Interviewer: What is the target, and where does the binder sit?

Designer: It is a bacterial fatty acid hydroxylase. An 84-residue minibinder covers a site of helices and loops that mixes hydrophobic and charged side chains. All structures and binding effects here are computed, not measured.

Interviewer: The target sequence is: MTFPLSQVLGFFCTFLYGSFFEWTLHKYLMHQPRWQYPFRAHAVVHHGLFRTGPQYFLSDAKVIRKVRFAWWNAPMILILHSPAILYIEYLLGSNILFGALSAIVAYYSLYEYLHYCMHIPKGRWLEKTVWFRWLDSHHHMHHKRHFNNLNVVLPLADIVFGTLIPRNEHLPVPDREEGAIQVGVVLAES

The starting binder is: QKYTMADFKRDAIEARKALDAGDGETAMRIHNKLILRLVMADDDEDFDPDDVSSETLMELREMLMELLDEYGDEFFVERLEELQ

A model of the two together, with the target as the first chain:
């Protein structure tokens, strides 16, 4: 097996796995009280601050940090997955470590960036794309139905597990251009 | 008088009572207050957000779901006014 091919396959498979990891943590830790910290931070605080309609966007500069998760979570996720990835390397006889860890970093970075852009509109080019608008509508609907549309980055797990709400049932997403003006006012006044 | 954990629990009960009585405006106003108390640390408070029980956090979450299901757009209009 050539080294570049195994790392590329490791990246791809691990990125697809990321959809299921995201879904599982989002449903069972962030929306159920198995661990008080993620439950309080997401189900109570985040969803209490960012709702639907006009309340989907940032409304107070003091709570901007509540859009983002604790940044130490990324190293923790990498450490958690490293032994399993190394064991899979041992079983397969193929080197996948850097491809797989790179996929975890990419998925987490996309999660944080997309989620931030969804709640804090700024007229970015990304926000005008069909791809972003589709995911934004998906996530906006999650703020109405907390046990549906659990993926932010890749809705594969939502499709497989049957938690996807069809587009025709979505609430209208608030106007992002108007939202960017209002968020700009909120941040300037802080 | 400083805001205490007993005040937090009392407000949660009052929000639930308002919601059960169909007074979504009062329930939303109190719920917003409770969320802001969890978020905004104040050195002068006798209230530590980290001490709020899992049972109380679950109740706040349940009330939010009920508010979103019952009052949709009307609820969010009232929340914006309360934040100003």
């Amino acid at each position: 097996m050539t080294f570049p091919l195994s790392q590329v396959l490791g990246f791809f498979c691990t990125f697809l796995y990321g959809s299921f990891f995201e879904w599982t943590l989002h449903k069972y830790l962030m929306h159920q009280p198995r661990w008080q910290y993620p439950f309080r931070a997401h189900a109570v605080v985040h969803h209490g601050l960012f709702r639907t309609g006009p309340q989907y966007f940032l409304s107070d500069a003091k709570v901007i940090r509540k859009v983002r998760f604790a940044w130490w979570n990324a190293p923790m996720i990498l450490i958690l997955h490293s032994p399993a990835i190394l064991y899979i390397e041992y079983l397969l006889g193929s080197n996948i470590l850097f491809g797989a860890l790179s996929a975890i970093v990419a998925y987490y970075s996309l999660y944080e960036y997309l989620h931030y852009c969804m709640h804090i509109p700024k007229g970015r080019w990304l926000e005008k794309t069909v791809w972003f608008r589709w995911l934004d509508s998906h996530h906006h609907m999650h703020h109405k139905r907390h046990f549906n549309n659990l993926n932010v980055v890749l809705p594969l797990a939502d499709i497989v597990f049957g938690t996807l709400i069809p587009r025709n049932e979505h609430l209208p997403v608030p106007d992002r251009e108007e939202g960017a003006i209002q968020v700009g006012v909120v941040l300037a006044e802080s | 008088q400083k805001y205490t954990m007993a005040d937090f629990k009392r407000d949660a009960i009052e929000a639930r009572k308002a919601l059960d009585a169909g007074d979504g405006e009062t329930a939303m106003r109190i719920h917003n207050k409770l969320i802001l108390r969890l978020v905004m640390a104040d050195d002068d408070e006798d209230f530590d957000p980290d001490d709020v029980s899992s049972e109380t956090l679950m109740e706040l979450r349940e009330m939010l779901m009920e508010l979103l299901d019952e009052y949709g757009d009307e609820f969010f209009v009232e929340r914006l006014e309360e934040l100003q």

In the binder's third helix, Met65 rests against target His146. What does Met65 to Leu do?

Designer: It ranks lower, with no reliable placement on the target. Branched leucine may fit less well than flexible methionine.

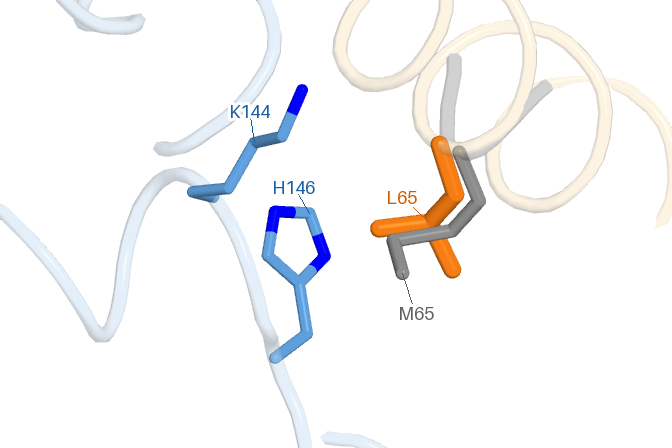
Met65 to Leu near target Lys144 and His146, with the old side chain gray, the new one orange and target residues blue. The close-ups each come from a single predicted structure, whose polar contacts are dashed; a bond that most other predictions lack is treated as absent in the text.

Interviewer: On that helix, Arg61 touches target Phe39, Ala43 and Phe147. What about Arg61 to Gln?

Designer: It ranks far higher and becomes the running best. Glutamine keeps the Phe39 and Ala43 contacts and hydrogen-bonds to target His31, although the binder's own His31 loses its bond to target Arg51. A neutral amide probably suits this partly hydrophobic spot.

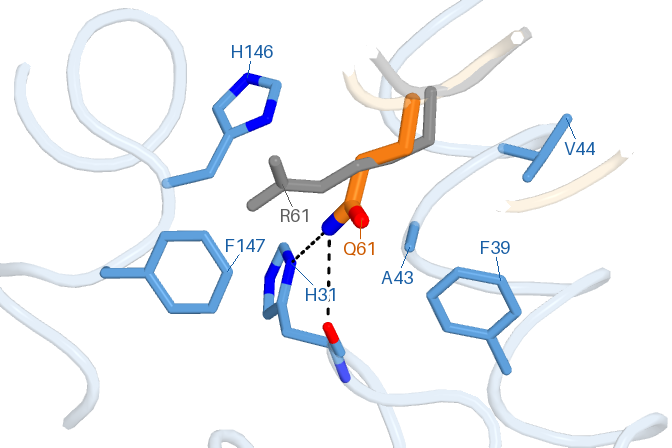
Arg61 to Gln among target His31, Phe39, Ala43 and Phe147.

Interviewer: Further along, Asp69 now just grazes target Lys144. And Asp69 to Arg?

Designer: Predicted binding is far weaker. Arginine finds no lasting partner, and its positive charge may be repelled by target Lys144 and Arg145.

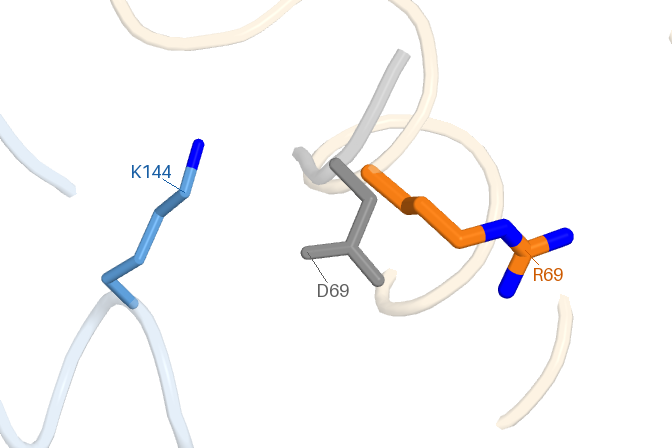
Asp69 to Arg beside target Lys144.

Interviewer: In the binder's terminal loop, Arg79 forms a salt bridge with target Glu189. How does Arg79 to Val fare?

Designer: It comes out far behind in the prediction, without a dependable binding arrangement. Valine cannot form that bridge, a likely cause.

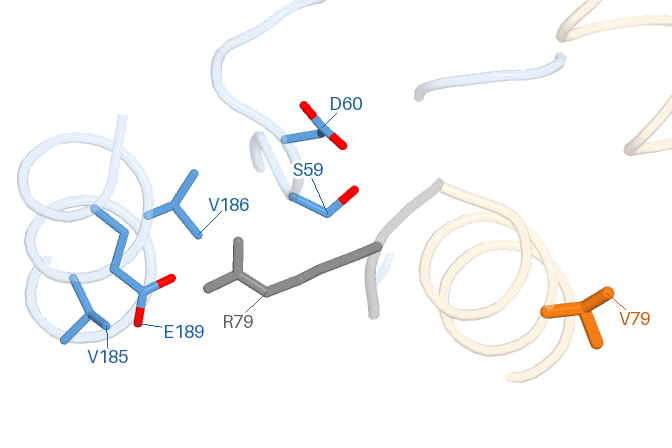
Arg79 to Val with target Ser59, Asp60 and Glu189.

Interviewer: Its neighbour Glu78 makes a backbone hydrogen bond to target Ser59. What happens with Glu78 to Gly?

Designer: The ranking is about the same, so Glu78 stays. Glycine only brushes target Gln55, while binder Phe76 shifts toward target Arg51. The glutamate side chain seems dispensable.

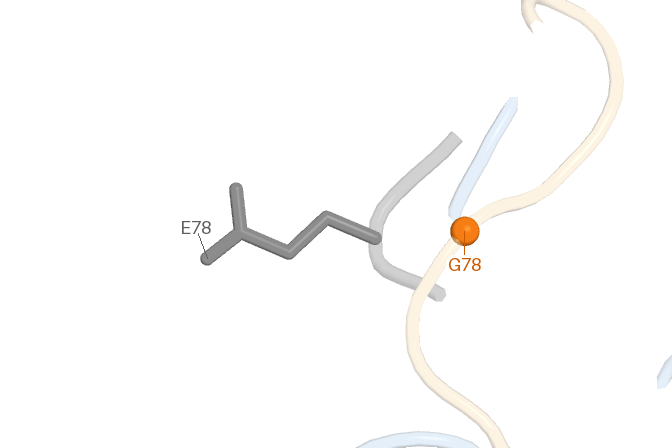
Glu78 to Gly, with no target residue close enough to draw.

Interviewer: And Arg79 to Phe, again replacing the partner of target Glu189?

Designer: That ranks far lower. Phenylalanine merely skims target Arg51. With the valine result, this suggests hydrophobic bulk cannot replace the charge pair.

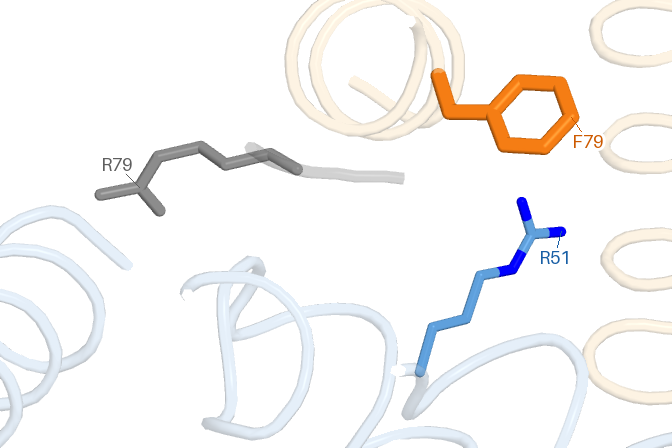
Arg79 to Phe beside target Arg51.

Interviewer: In the running best, Met65 lies against target His146 and Phe147. What about Met65 to Asn?

Designer: Predicted binding is much weaker. Asparagine hydrogen-bonds to His146 but gives up the packing, and binder Gln61 switches its bond from target His31 to His146. The new bonds apparently do not cover those losses.

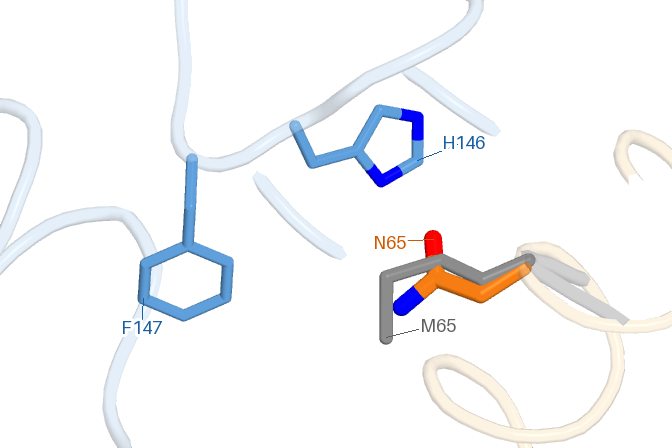
Met65 to Asn beside target His146 and Phe147.

Interviewer: Back at the backbone bond to target Ser59, how does Glu78 to Asp compare?

Designer: It comes out roughly level and is not kept. Aspartate has no persistent contact, again suggesting this position contributes little.

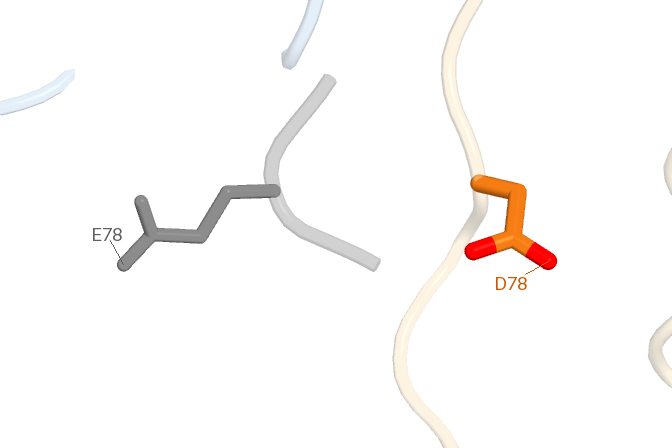
Glu78 to Asp, with no target residue within drawing range.

Interviewer: Gln61 bonds to target His31 and touches Phe39 and Ala43. What does Gln61 to Met do?

Designer: It falls far behind in the prediction. Methionine keeps both packing contacts but lacks the hydrogen bond, pointing to the amide's importance. Binder Arg79 also loses its salt bridge, which may contribute.

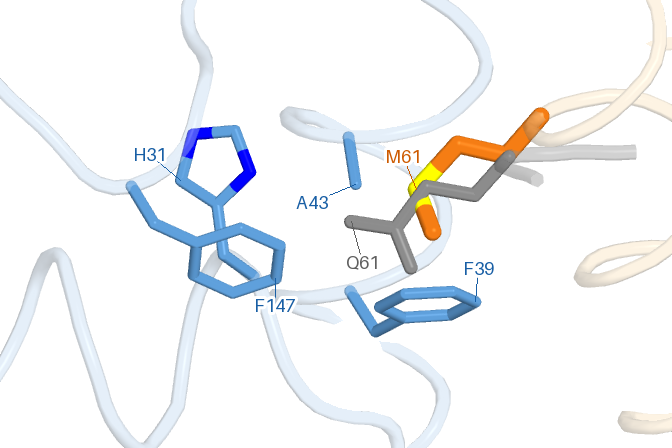
Gln61 to Met among target His31, Phe39, Ala43 and Phe147.

Interviewer: In the second helix, Ile35 sits against target Val44, Gly48 and Leu49. And Ile35 to Gln?

Designer: It ranks far lower, and the binder's placement becomes uncertain. Burying a polar amide against this hydrophobic patch is probably costly.

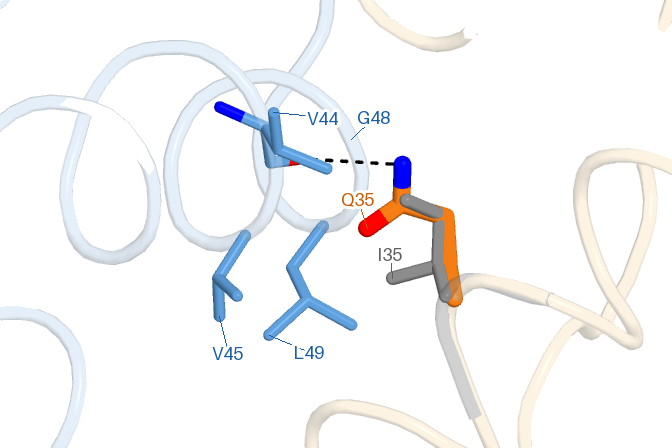
Ile35 to Gln with target Val44, Val45, Gly48 and Leu49.

Interviewer: Loop residue Leu80 contacts target Asp60 and Val63. How does the Leu80 to Glu trial go?

Designer: Predicted binding is about unchanged, and leucine stays. Glutamate holds no stable contact, while binder Ser54 gains a hydrogen bond to target Gln36 and some other contacts drop away. Leucine's packing here appears nonessential.

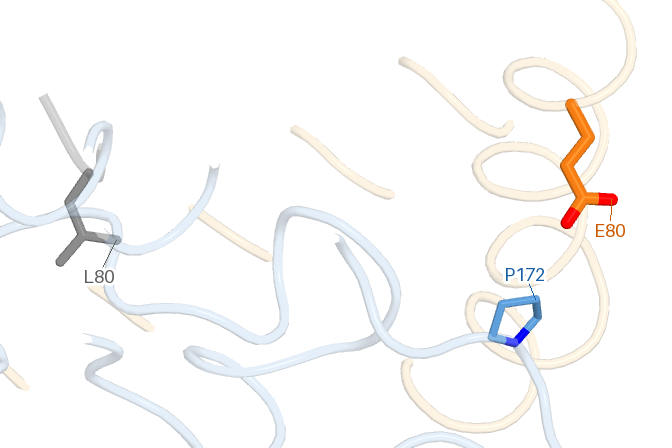
Leu80 to Glu near target Pro172.

Interviewer: In the same loop, Phe76 leans on target Pro54 and Gln55. What about Phe76 to Lys?

Designer: That mutation ranks far lower and yields no trustworthy pose. Added positive charge may be unwelcome near target Arg51.

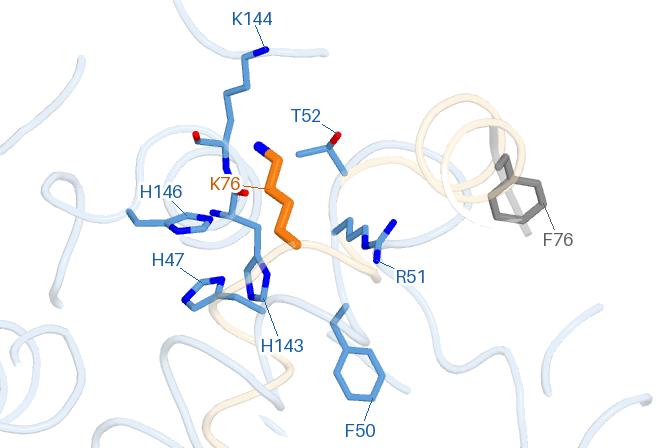
Phe76 to Lys with target His47, Phe50, Arg51 and Lys144.

Interviewer: And binder Met65 to Arg, at the contact with target His146 and Phe147?

Designer: Predicted binding is weaker. Arginine settles on no partner, and binder Gln61 loses its bond to target His31. Like leucine and asparagine, it seems unable to match methionine's fit against these rings.

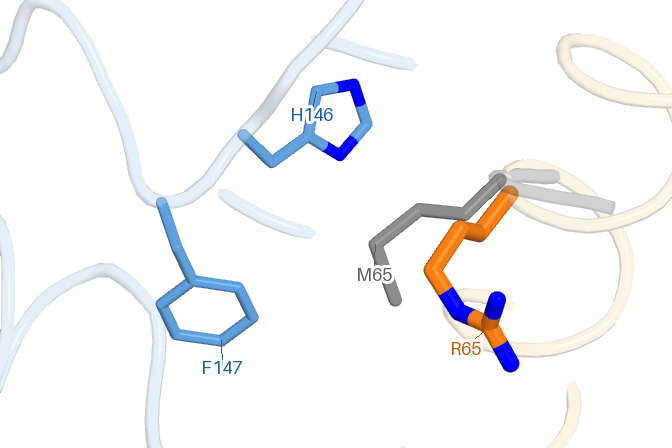
Met65 to Arg beside target His146 and Phe147.

Interviewer: What does Phe76 to Pro do, replacing the ring against target Pro54 and Gln55?

Designer: It comes out ahead in the prediction and joins Gln61 in the running best. Proline only lightly touches target Arg51 and Gln55, but binder Asp73 and Phe75 gain backbone hydrogen bonds to Gln55, and binder Met28 meets Arg51. Proline's restricted backbone may shape the loop for those bonds.

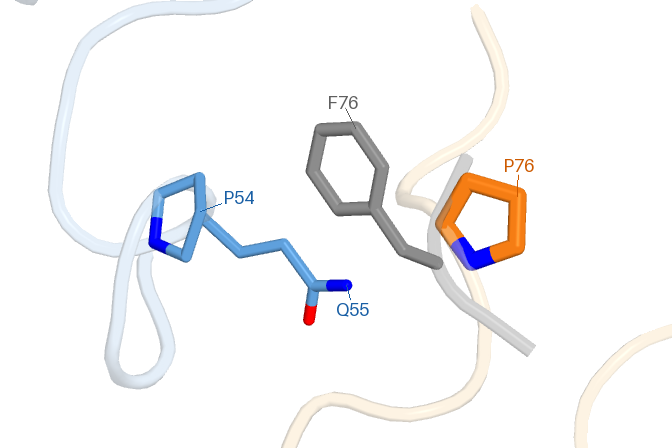
Phe76 to Pro beside target Pro54 and Gln55.

Interviewer: In the third helix, Leu68 touches target Arg51 and makes a backbone bond to target Lys144. How about Leu68 to Lys?

Designer: It ranks far lower. Lysine hydrogen-bonds to target His146 and the backbone of His143, but the Arg51 contact goes, and binder Met65 leaves target Phe147. Hydrophobic packing probably suits this basic neighbourhood better than another charge.

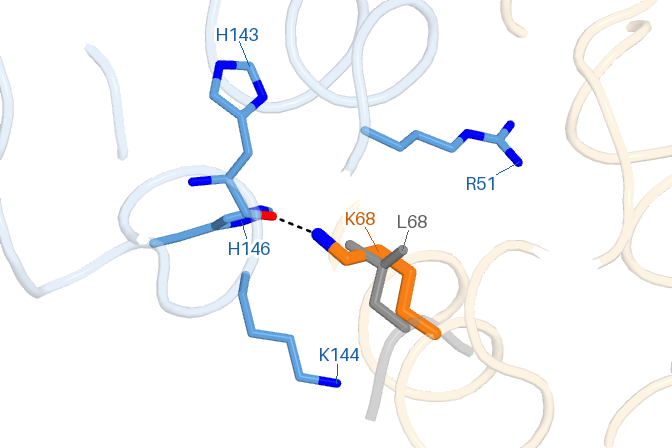
Leu68 to Lys among target Arg51, His143, Lys144 and His146.

Interviewer: Loop residue Gly72 has no regular target contact. What happens with Gly72 to Tyr?

Designer: Predicted binding is far weaker, with no well-defined pose. The contacts do not explain this; the loop may need glycine's small size or backbone freedom.

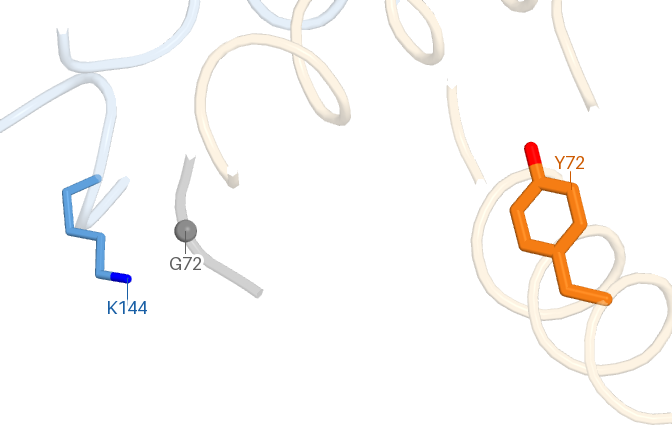
Gly72 to Tyr near target Lys144.

Interviewer: Nearby, Phe75 has its backbone bond to target Gln55. And Phe75 to Tyr?

Designer: It ranks about the same, so phenylalanine stays. Tyrosine just grazes target Arg51. Binder Met28 and Val77 lose contact with that arginine, while binder Asp50 gains a backbone bond to target Gln36, so gains and losses may cancel.

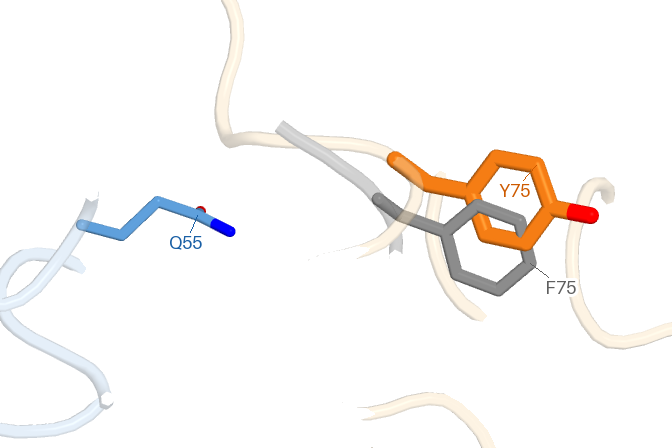
Phe75 to Tyr beside target Gln55.

Interviewer: Which design ranks highest overall?

Designer: The one carrying Arg61 to Gln and Phe76 to Pro. It ranks far higher than the start and has a confidently predicted interface.

Its sequence is: QKYTMADFKRDAIEARKALDAGDGETAMRIHNKLILRLVMADDDEDFDPDDVSSETLMELQEMLMELLDEYGDEFPVERLEELQ

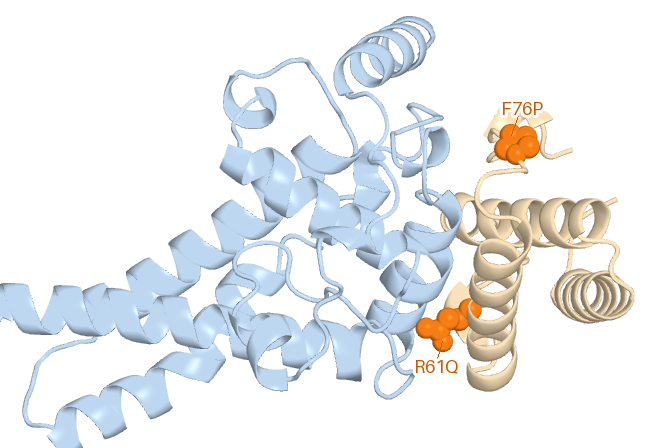
The final complex, with the target pale blue, the binder pale orange, and binder Gln61 and Pro76 as orange spheres.

Interviewer: What does this target want from a binder?

Designer: The predictions favor hydrophobic side chains on the binder's helices: Ile35 against target Val44, Gly48 and Leu49, Met65 against target His146 and Phe147, and Leu68 against target Arg51. Binder Leu57, Leu60 and Leu64 also pack on the target, though no trial varies them.

Among polar residues, they favor a neutral amide at 61 beside target Phe39 and Ala43, although its bond to target His31 is not evident in the final model. They also favor Asp69 facing target Arg145, and Arg79 facing target Glu189. The binder's loop does best with Gly72 and Pro76, while positions 75, 78 and 80 tolerate the mutations tried.

They disfavor positive charge at binder positions 65, 68, 69 and 76, amides replacing Ile35 or Met65, hydrophobic replacements for Gln61 or Arg79, and a bulky ring at 72. At 65, even leucine falls short of methionine.